User: How does this nanobody sit on its target, a virulence factor domain-containing protein?

Target: MAEITVVYWRDIPAQVIVGKGRRGSKAVLPERFEQAIDRCAMKIGAKDSDAYLSEWRKVPSGTAEGDPDAVAKETAERLDSEHGPDVIRVLIANDGWAKSA

Starting nanobody: QVQLVESGGGLVQAGGSLRLSCAASGRTSGTLSMGWFRRAPGKEREFVATILTRSGRTFYTDSVKGRFTISRDHAKNTVSLQMNSLRPEDTAVYYCAATETVDPFTKVEDIDYWGQGTRVTVSA

Here is the predicted structure of the unmutated complex.
Amino acid sequence: MAEITVVYWRDIPAQVIVGKGRRGSKAVLPERFEQAIDRCAMKIGAKDSDAYLSEWRKVPSGTAEGDPDAVAKETAERLDSEHGPDVIRVLIANDGWAKSA
Amino acid sequence: QVQLVESGGGLVQAGGSLRLSCAASGRTSGTLSMGWFRRAPGKEREFVATILTRSGRTFYTDSVKGRFTISRDHAKNTVSLQMNSLRPEDTAVYYCAATETVDPFTKVEDIDYWGQGTRVTVSA
Repeated sequence: MAEITVVYWRDIPAQVIVGKGRRGSKAVLPERFEQAIDRCAMKIGAKDSDAYLSEWRKVPSGTAEGDPDAVAKETAERLDSEHGPDVIRVLIANDGWAKSA
Repeated sequence: QVQLVESGGGLVQAGGSLRLSCAASGRTSGTLSMGWFRRAPGKEREFVATILTRSGRTFYTDSVKGRFTISRDHAKNTVSLQMNSLRPEDTAVYYCAATETVDPFTKVEDIDYWGQGTRVTVSA
């Protein structure tokens, strides 16, 4: 059993890590996710490095059996498919958050 | 596996400048941030600067803002640290660091790869 962790900036996913510690299996989401994060950071005036850095979070997202590299890749592919252009556009419009308060 | 090799350290008088370089080799395509830590005599390693390899966004510890500039040469897989207005308290061994995570690193425990270090001595 390996732990699945998803790395987000606010509610925008960026990377999947499977396993414990720094050397876990990793899958980075397509570059458009980091580009979306950067647009949000610029848009909200997060020129202060501390404000930008504080929004990164590592979210436990369950466990899985099997090859950690394969689990990481499959999880990243699922997140990619769930965040199509329309979903990303809404996230950007809402400053990186999935839902309005 | 990524190998990091630093260069450019040396002895310089206070107020002077040095440019450190770090060459990355091996499987560098998975390296998402690179940067520098330093260890002063009798102290633990501390964060100096990092650059995100894809966006180019940079981050600095407060004591070096405005004096140090981190930059990346994508074509040569190198990261440089231009150190201006050096002070005796900048004396340290400077370590190149890299990570395979997307968030910018600021802590020693975040680092996946370390270089061997290059010594910088700033005399009064």

Model: Binder CDR2 lies against the target's helices: R54 touches target E31 and forms a salt bridge with E34, R57 pairs with target D38, and F59 rests on target S49, Y52 and L53. In CDR3, E100 and V102 make backbone hydrogen bonds to target Q15, on a strand, and V102 nestles among target V7, A14, V28 and W56. Every structure and binding effect here is computed, not measured.

User: Binder T101 leans on target K26. What does T101D do?

Model: Predicted affinity is about unchanged, so the start remains the incumbent, the best design so far. The aspartate forms a salt bridge with K26, perhaps only repaying the cost of drawing both charges out of water.

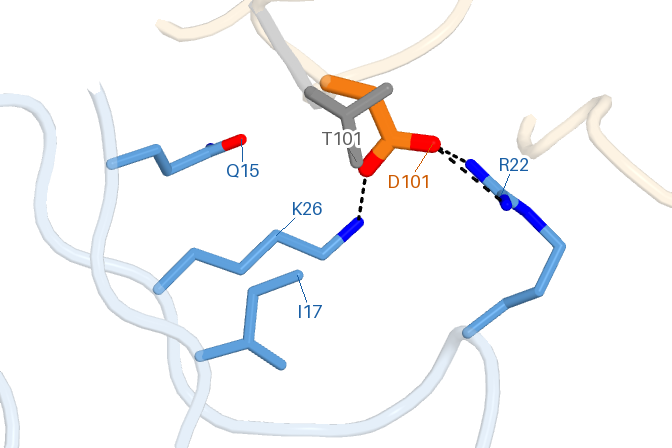
T101D, with the old side chain gray, the new one orange, and target Q15, I17, R22 and K26 blue. Dashes in these pictures mark polar contacts in a single prediction; the discussion ignores those that don't recur across predictions.

User: What about L52Y? Binder L52 grazes target E34 and Y52.

Model: The modelled interaction gets weaker, and leucine stays. The new tyrosine only brushes E34 and loses target Y52, suggesting that the larger ring fits poorly here.

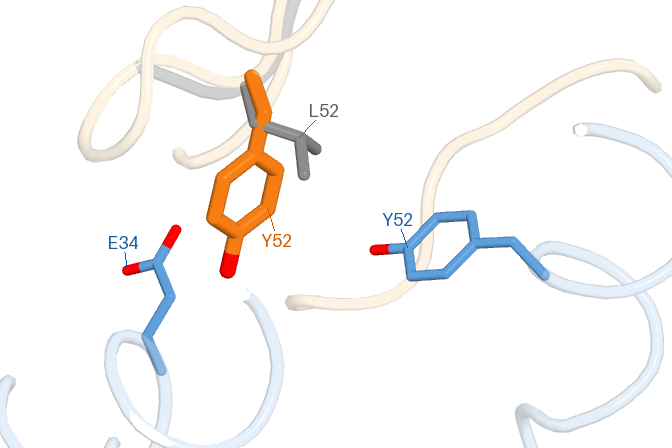
Binder L52Y beside target E34 and Y52.

User: And R54Y, replacing the arginine that meets target E31 and E34?

Model: Predicted affinity falls sharply, so the mutant is dropped. Tyrosine lies against E34 but cannot form a salt bridge. This acidic patch probably favors a positive charge.

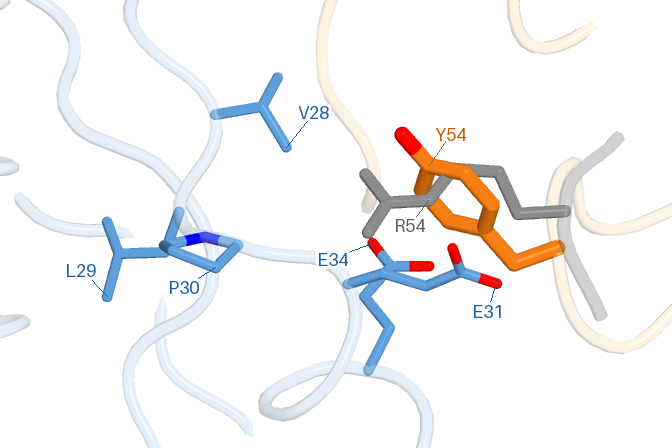
R54Y near target L29, E31 and E34.

User: Binder S55 just reaches target E34. How does S55I fare?

Model: The modelled interaction gets much stronger, and this mutant becomes the incumbent. Isoleucine settles against target E34 and D38, a helical turn apart, although binder R57 loses target Y52 and binder F59 loses target L53. Even charged residues have nonpolar carbon stems, and isoleucine likely covers these better than serine can.

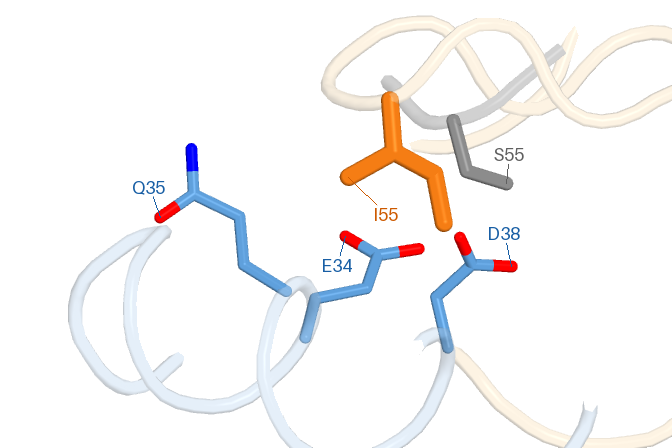
S55I with target E34, Q35 and D38.

User: With I55 in place, binder T101 still touches target K26. What does T101D do here?

Model: It is predicted to be harmless, but no help. The salt bridge with K26 forms again, apparently without net benefit, and the incumbent stands.

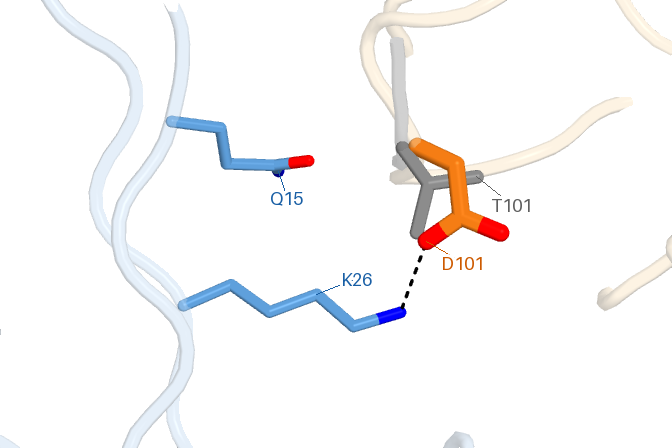
T101D beside target Q15 and K26.

User: What about L32I+R54H? Binder L32 touches target V28, while R54 meets target E31 and E34 and hydrogen-bonds to the backbone of L29.

Model: The pair is predicted to be very harmful and is not kept. I32 has no stable contact, and H54 touches E34 without the salt bridge or backbone bond. Shorter, mostly neutral histidine is a plausible cause, but the two replacements cannot be judged separately.

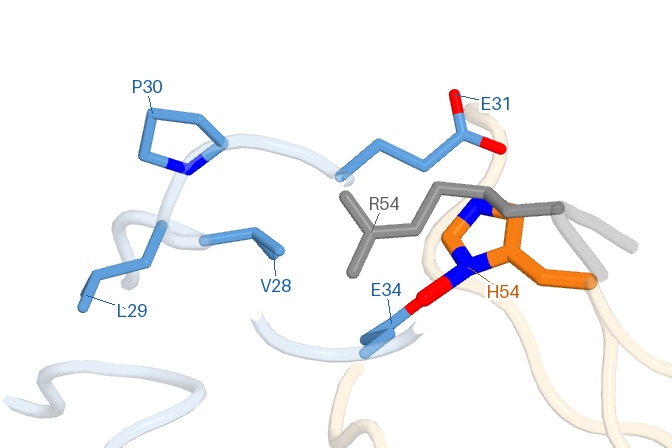
R54H near target V28, L29, E31 and E34.

User: Binder D103 and P104 both touch target W56, and D103 pairs with target K58. What happens with D103Y+P104W?

Model: Predicted affinity rises, and both replacements join S55I in the incumbent. Y103 gives up the salt bridge but spreads across target V7, I17, W56 and K58, while W104 only skims target L53, W56 and K58. Covering this largely nonpolar strand surface may explain the gain, though neither replacement can be credited alone.

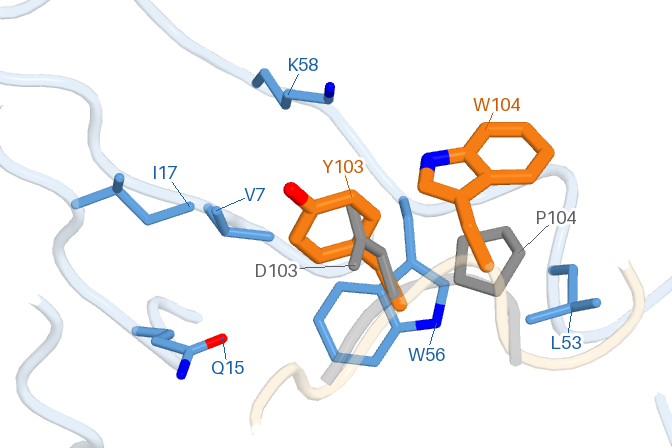
D103Y+P104W with target V7, I17, L53, W56 and K58.

User: Binder T101 now hydrogen-bonds to target R22 as well as touching K26. How does T101D fare in this setting?

Model: Predicted affinity falls steeply, so threonine stays. Aspartate gains a hydrogen bond to target Q15 and a salt bridge with K26, but the R22 bond goes, and binder L32, I55 and R57 lose target V28, Q35 and M42, respectively. Those scattered losses may outweigh the local gains. A replacement tolerated in one design need not be tolerated in its relatives.

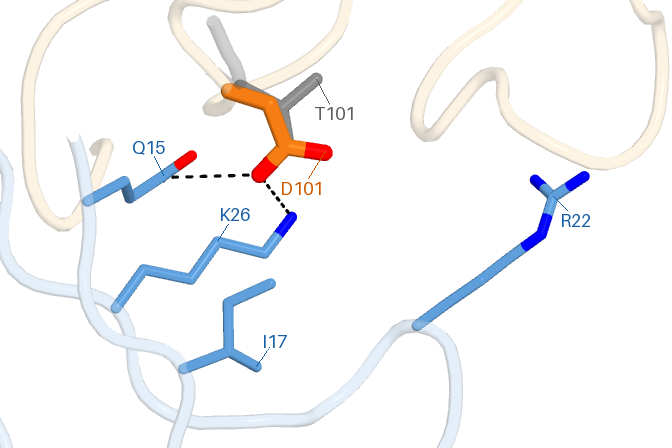
T101D among target Q15, I17, R22 and K26.

User: And R54Y in this incumbent, where the arginine holds target L29, E31 and E34?

Model: The modelled interaction again gets much weaker, and arginine is retained. Tyrosine finds no lasting contact, the nanobody shifts, and binder I55 leaves target E34 and Q35. Arginine's charge and reach seem to help position the loop.

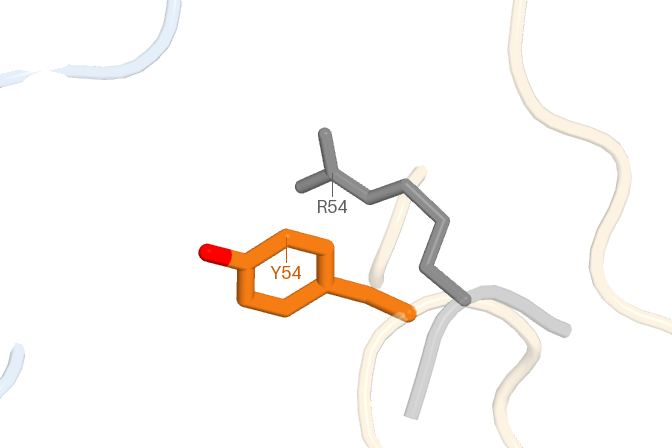
R54Y, with the old binder laid onto the new pose and no target residue close enough to draw.

User: Binder Y103 covers target V7, I17, W56 and K58. What does Y103M do?

Model: Predicted affinity holds about level, and the incumbent keeps tyrosine. Methionine reaches the same residues except I17, which suggests that nonpolar bulk matters more here than an aromatic ring.

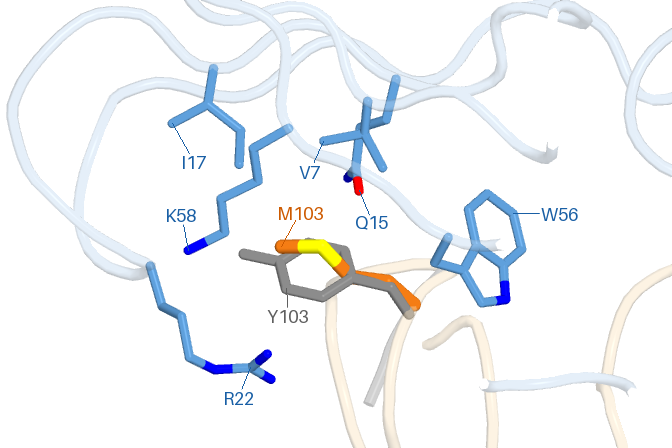
Y103M with target V7, I17, W56 and K58.

User: What about I55P? Binder I55 lies along target E34, Q35 and D38.

Model: It is predicted to be very harmful, so isoleucine stays. Proline makes no stable contact, the pose moves, and binder R54 loses its hold on target L29 and E31. Proline probably cannot cover the helix as isoleucine does, and its constrained backbone may distort the loop.

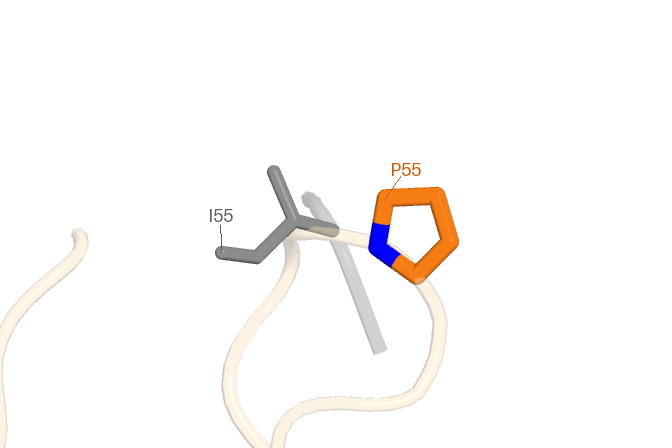
I55P, with the old binder superimposed on the new pose and no target residue near enough to show.

User: Binder F59 rests against target D48, S49 and Y52. How does F59S do?

Model: Predicted affinity falls, and the mutant is set aside. Serine keeps none of those contacts, presumably because it is too short to span the gap that the ring fills.

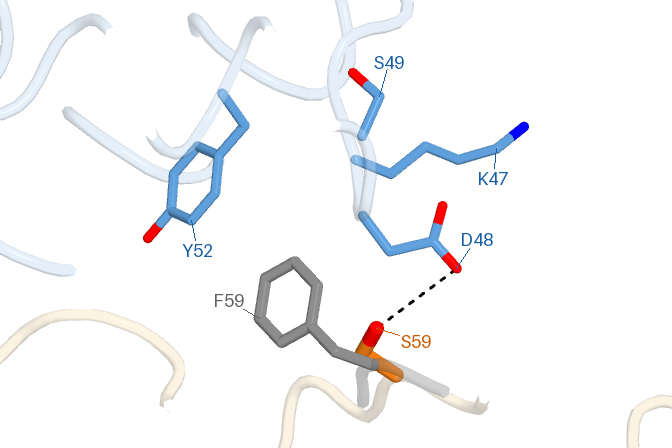
F59S near target K47, D48, S49 and Y52.

User: And F59V, facing those same target residues?

Model: The modelled interaction gets far weaker, so phenylalanine remains. Valine also lacks stable contact, implying that nonpolar character without reach is insufficient. The contacts do not explain why its penalty exceeds serine's.

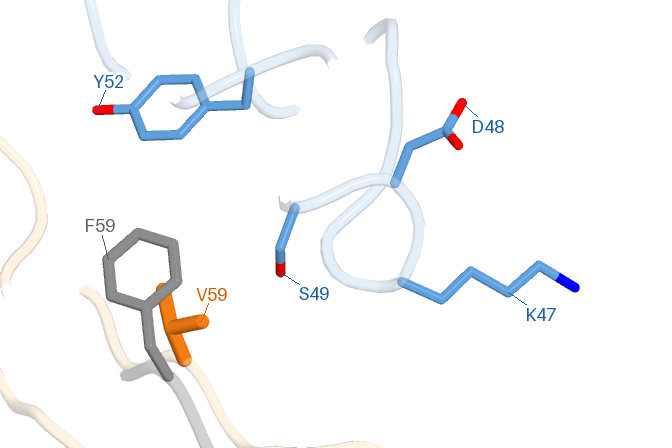
F59V near target K47, D48, S49 and Y52.

User: Binder W104 lightly brushes target L53, W56 and K58. What happens with W104S?

Model: The replacement is predicted to be helpful and enters the incumbent. Serine itself only grazes L53, but binder V102 gains a backbone hydrogen bond to target W56, binder L52 meets target Y52, and binder R54 reaches target V28. Removing a bulky, loosely engaged side chain may let the rest of the interface settle closer.

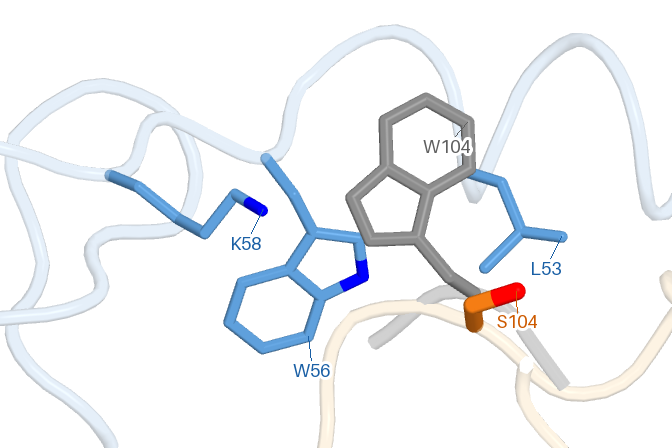
W104S beside target L53, W56 and K58.

User: Binder D112 forms a salt bridge with target R22. What does D112Q do?

Model: The modelled interaction is about as strong as before, and aspartate stays. Glutamine lies against R22 and hydrogen-bonds to its backbone, which may offset the lost charge pair.

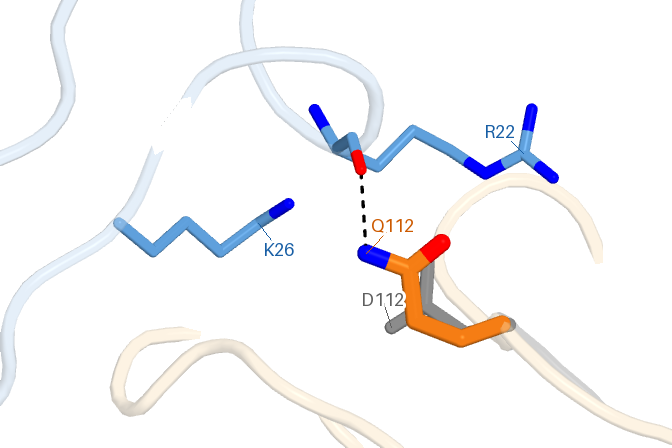
D112Q with target R22 and K26.

User: What about M34L+T101S? Binder M34 has no consistent target contact, and T101 touches target K26.

Model: Together they are predicted to be harmless, leaving the incumbent as it is. L34 likewise stays off the target. S101 trades the K26 contact for a hydrogen bond to target R22, and binder V102 loses its backbone bond to target W56, so gains and losses may roughly cancel.

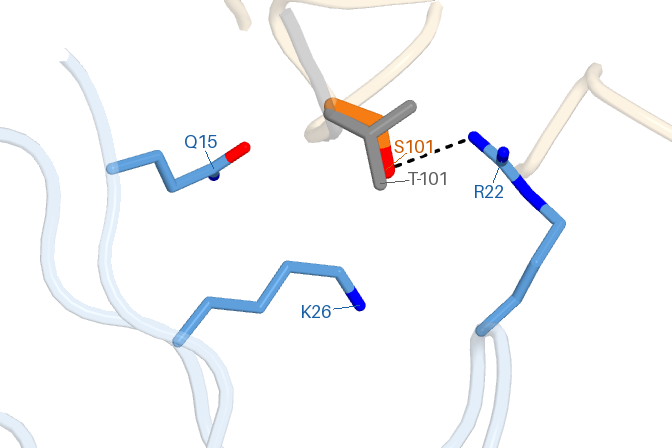
T101S near target Q15, R22 and K26.

User: Which design ranks best overall?

Model: S55I+D103Y+P104S, whose predicted affinity is far above the start's and whose interface is modelled with confidence.

Its sequence: QVQLVESGGGLVQAGGSLRLSCAASGRTSGTLSMGWFRRAPGKEREFVATILTRIGRTFYTDSVKGRFTISRDHAKNTVSLQMNSLRPEDTAVYYCAATETVYSFTKVEDIDYWGQGTRVTVSA

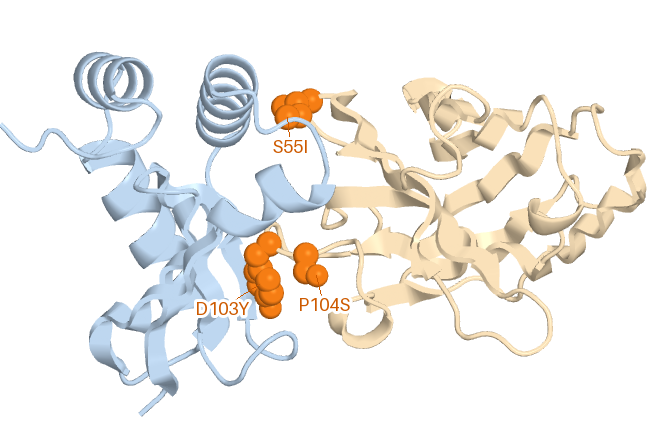
The whole final complex, with the target pale blue, the binder pale orange, and side chains that differ from the start as orange spheres.

User: What does this target want from a binder?

Model: Along the helices, the predictions favor arginine at binder position 54 for target E31, E34 and the L29 backbone, a nonpolar side chain such as isoleucine at 55 for target E34, Q35 and D38, and a large ring at 59 for target K47, D48, S49 and Y52. Binder R57 adds a salt bridge with target D38, though no mutant tests it.

On the strands, they favor a large, mostly nonpolar residue at binder 103, tyrosine or methionine, over target V7, W56 and K58, with serine preferred to tryptophan at binder 104. Binder E100 and V102, also untested, supply backbone hydrogen bonds, and binder 112 accepts aspartate or glutamine opposite target R22.

The predictions argue against giving the binder tyrosine at 52 or 54, proline at 55, or a short side chain at 59. They also disfavor aspartate at 101, whose added salt bridge comes with no predicted gain at best and a large loss at worst.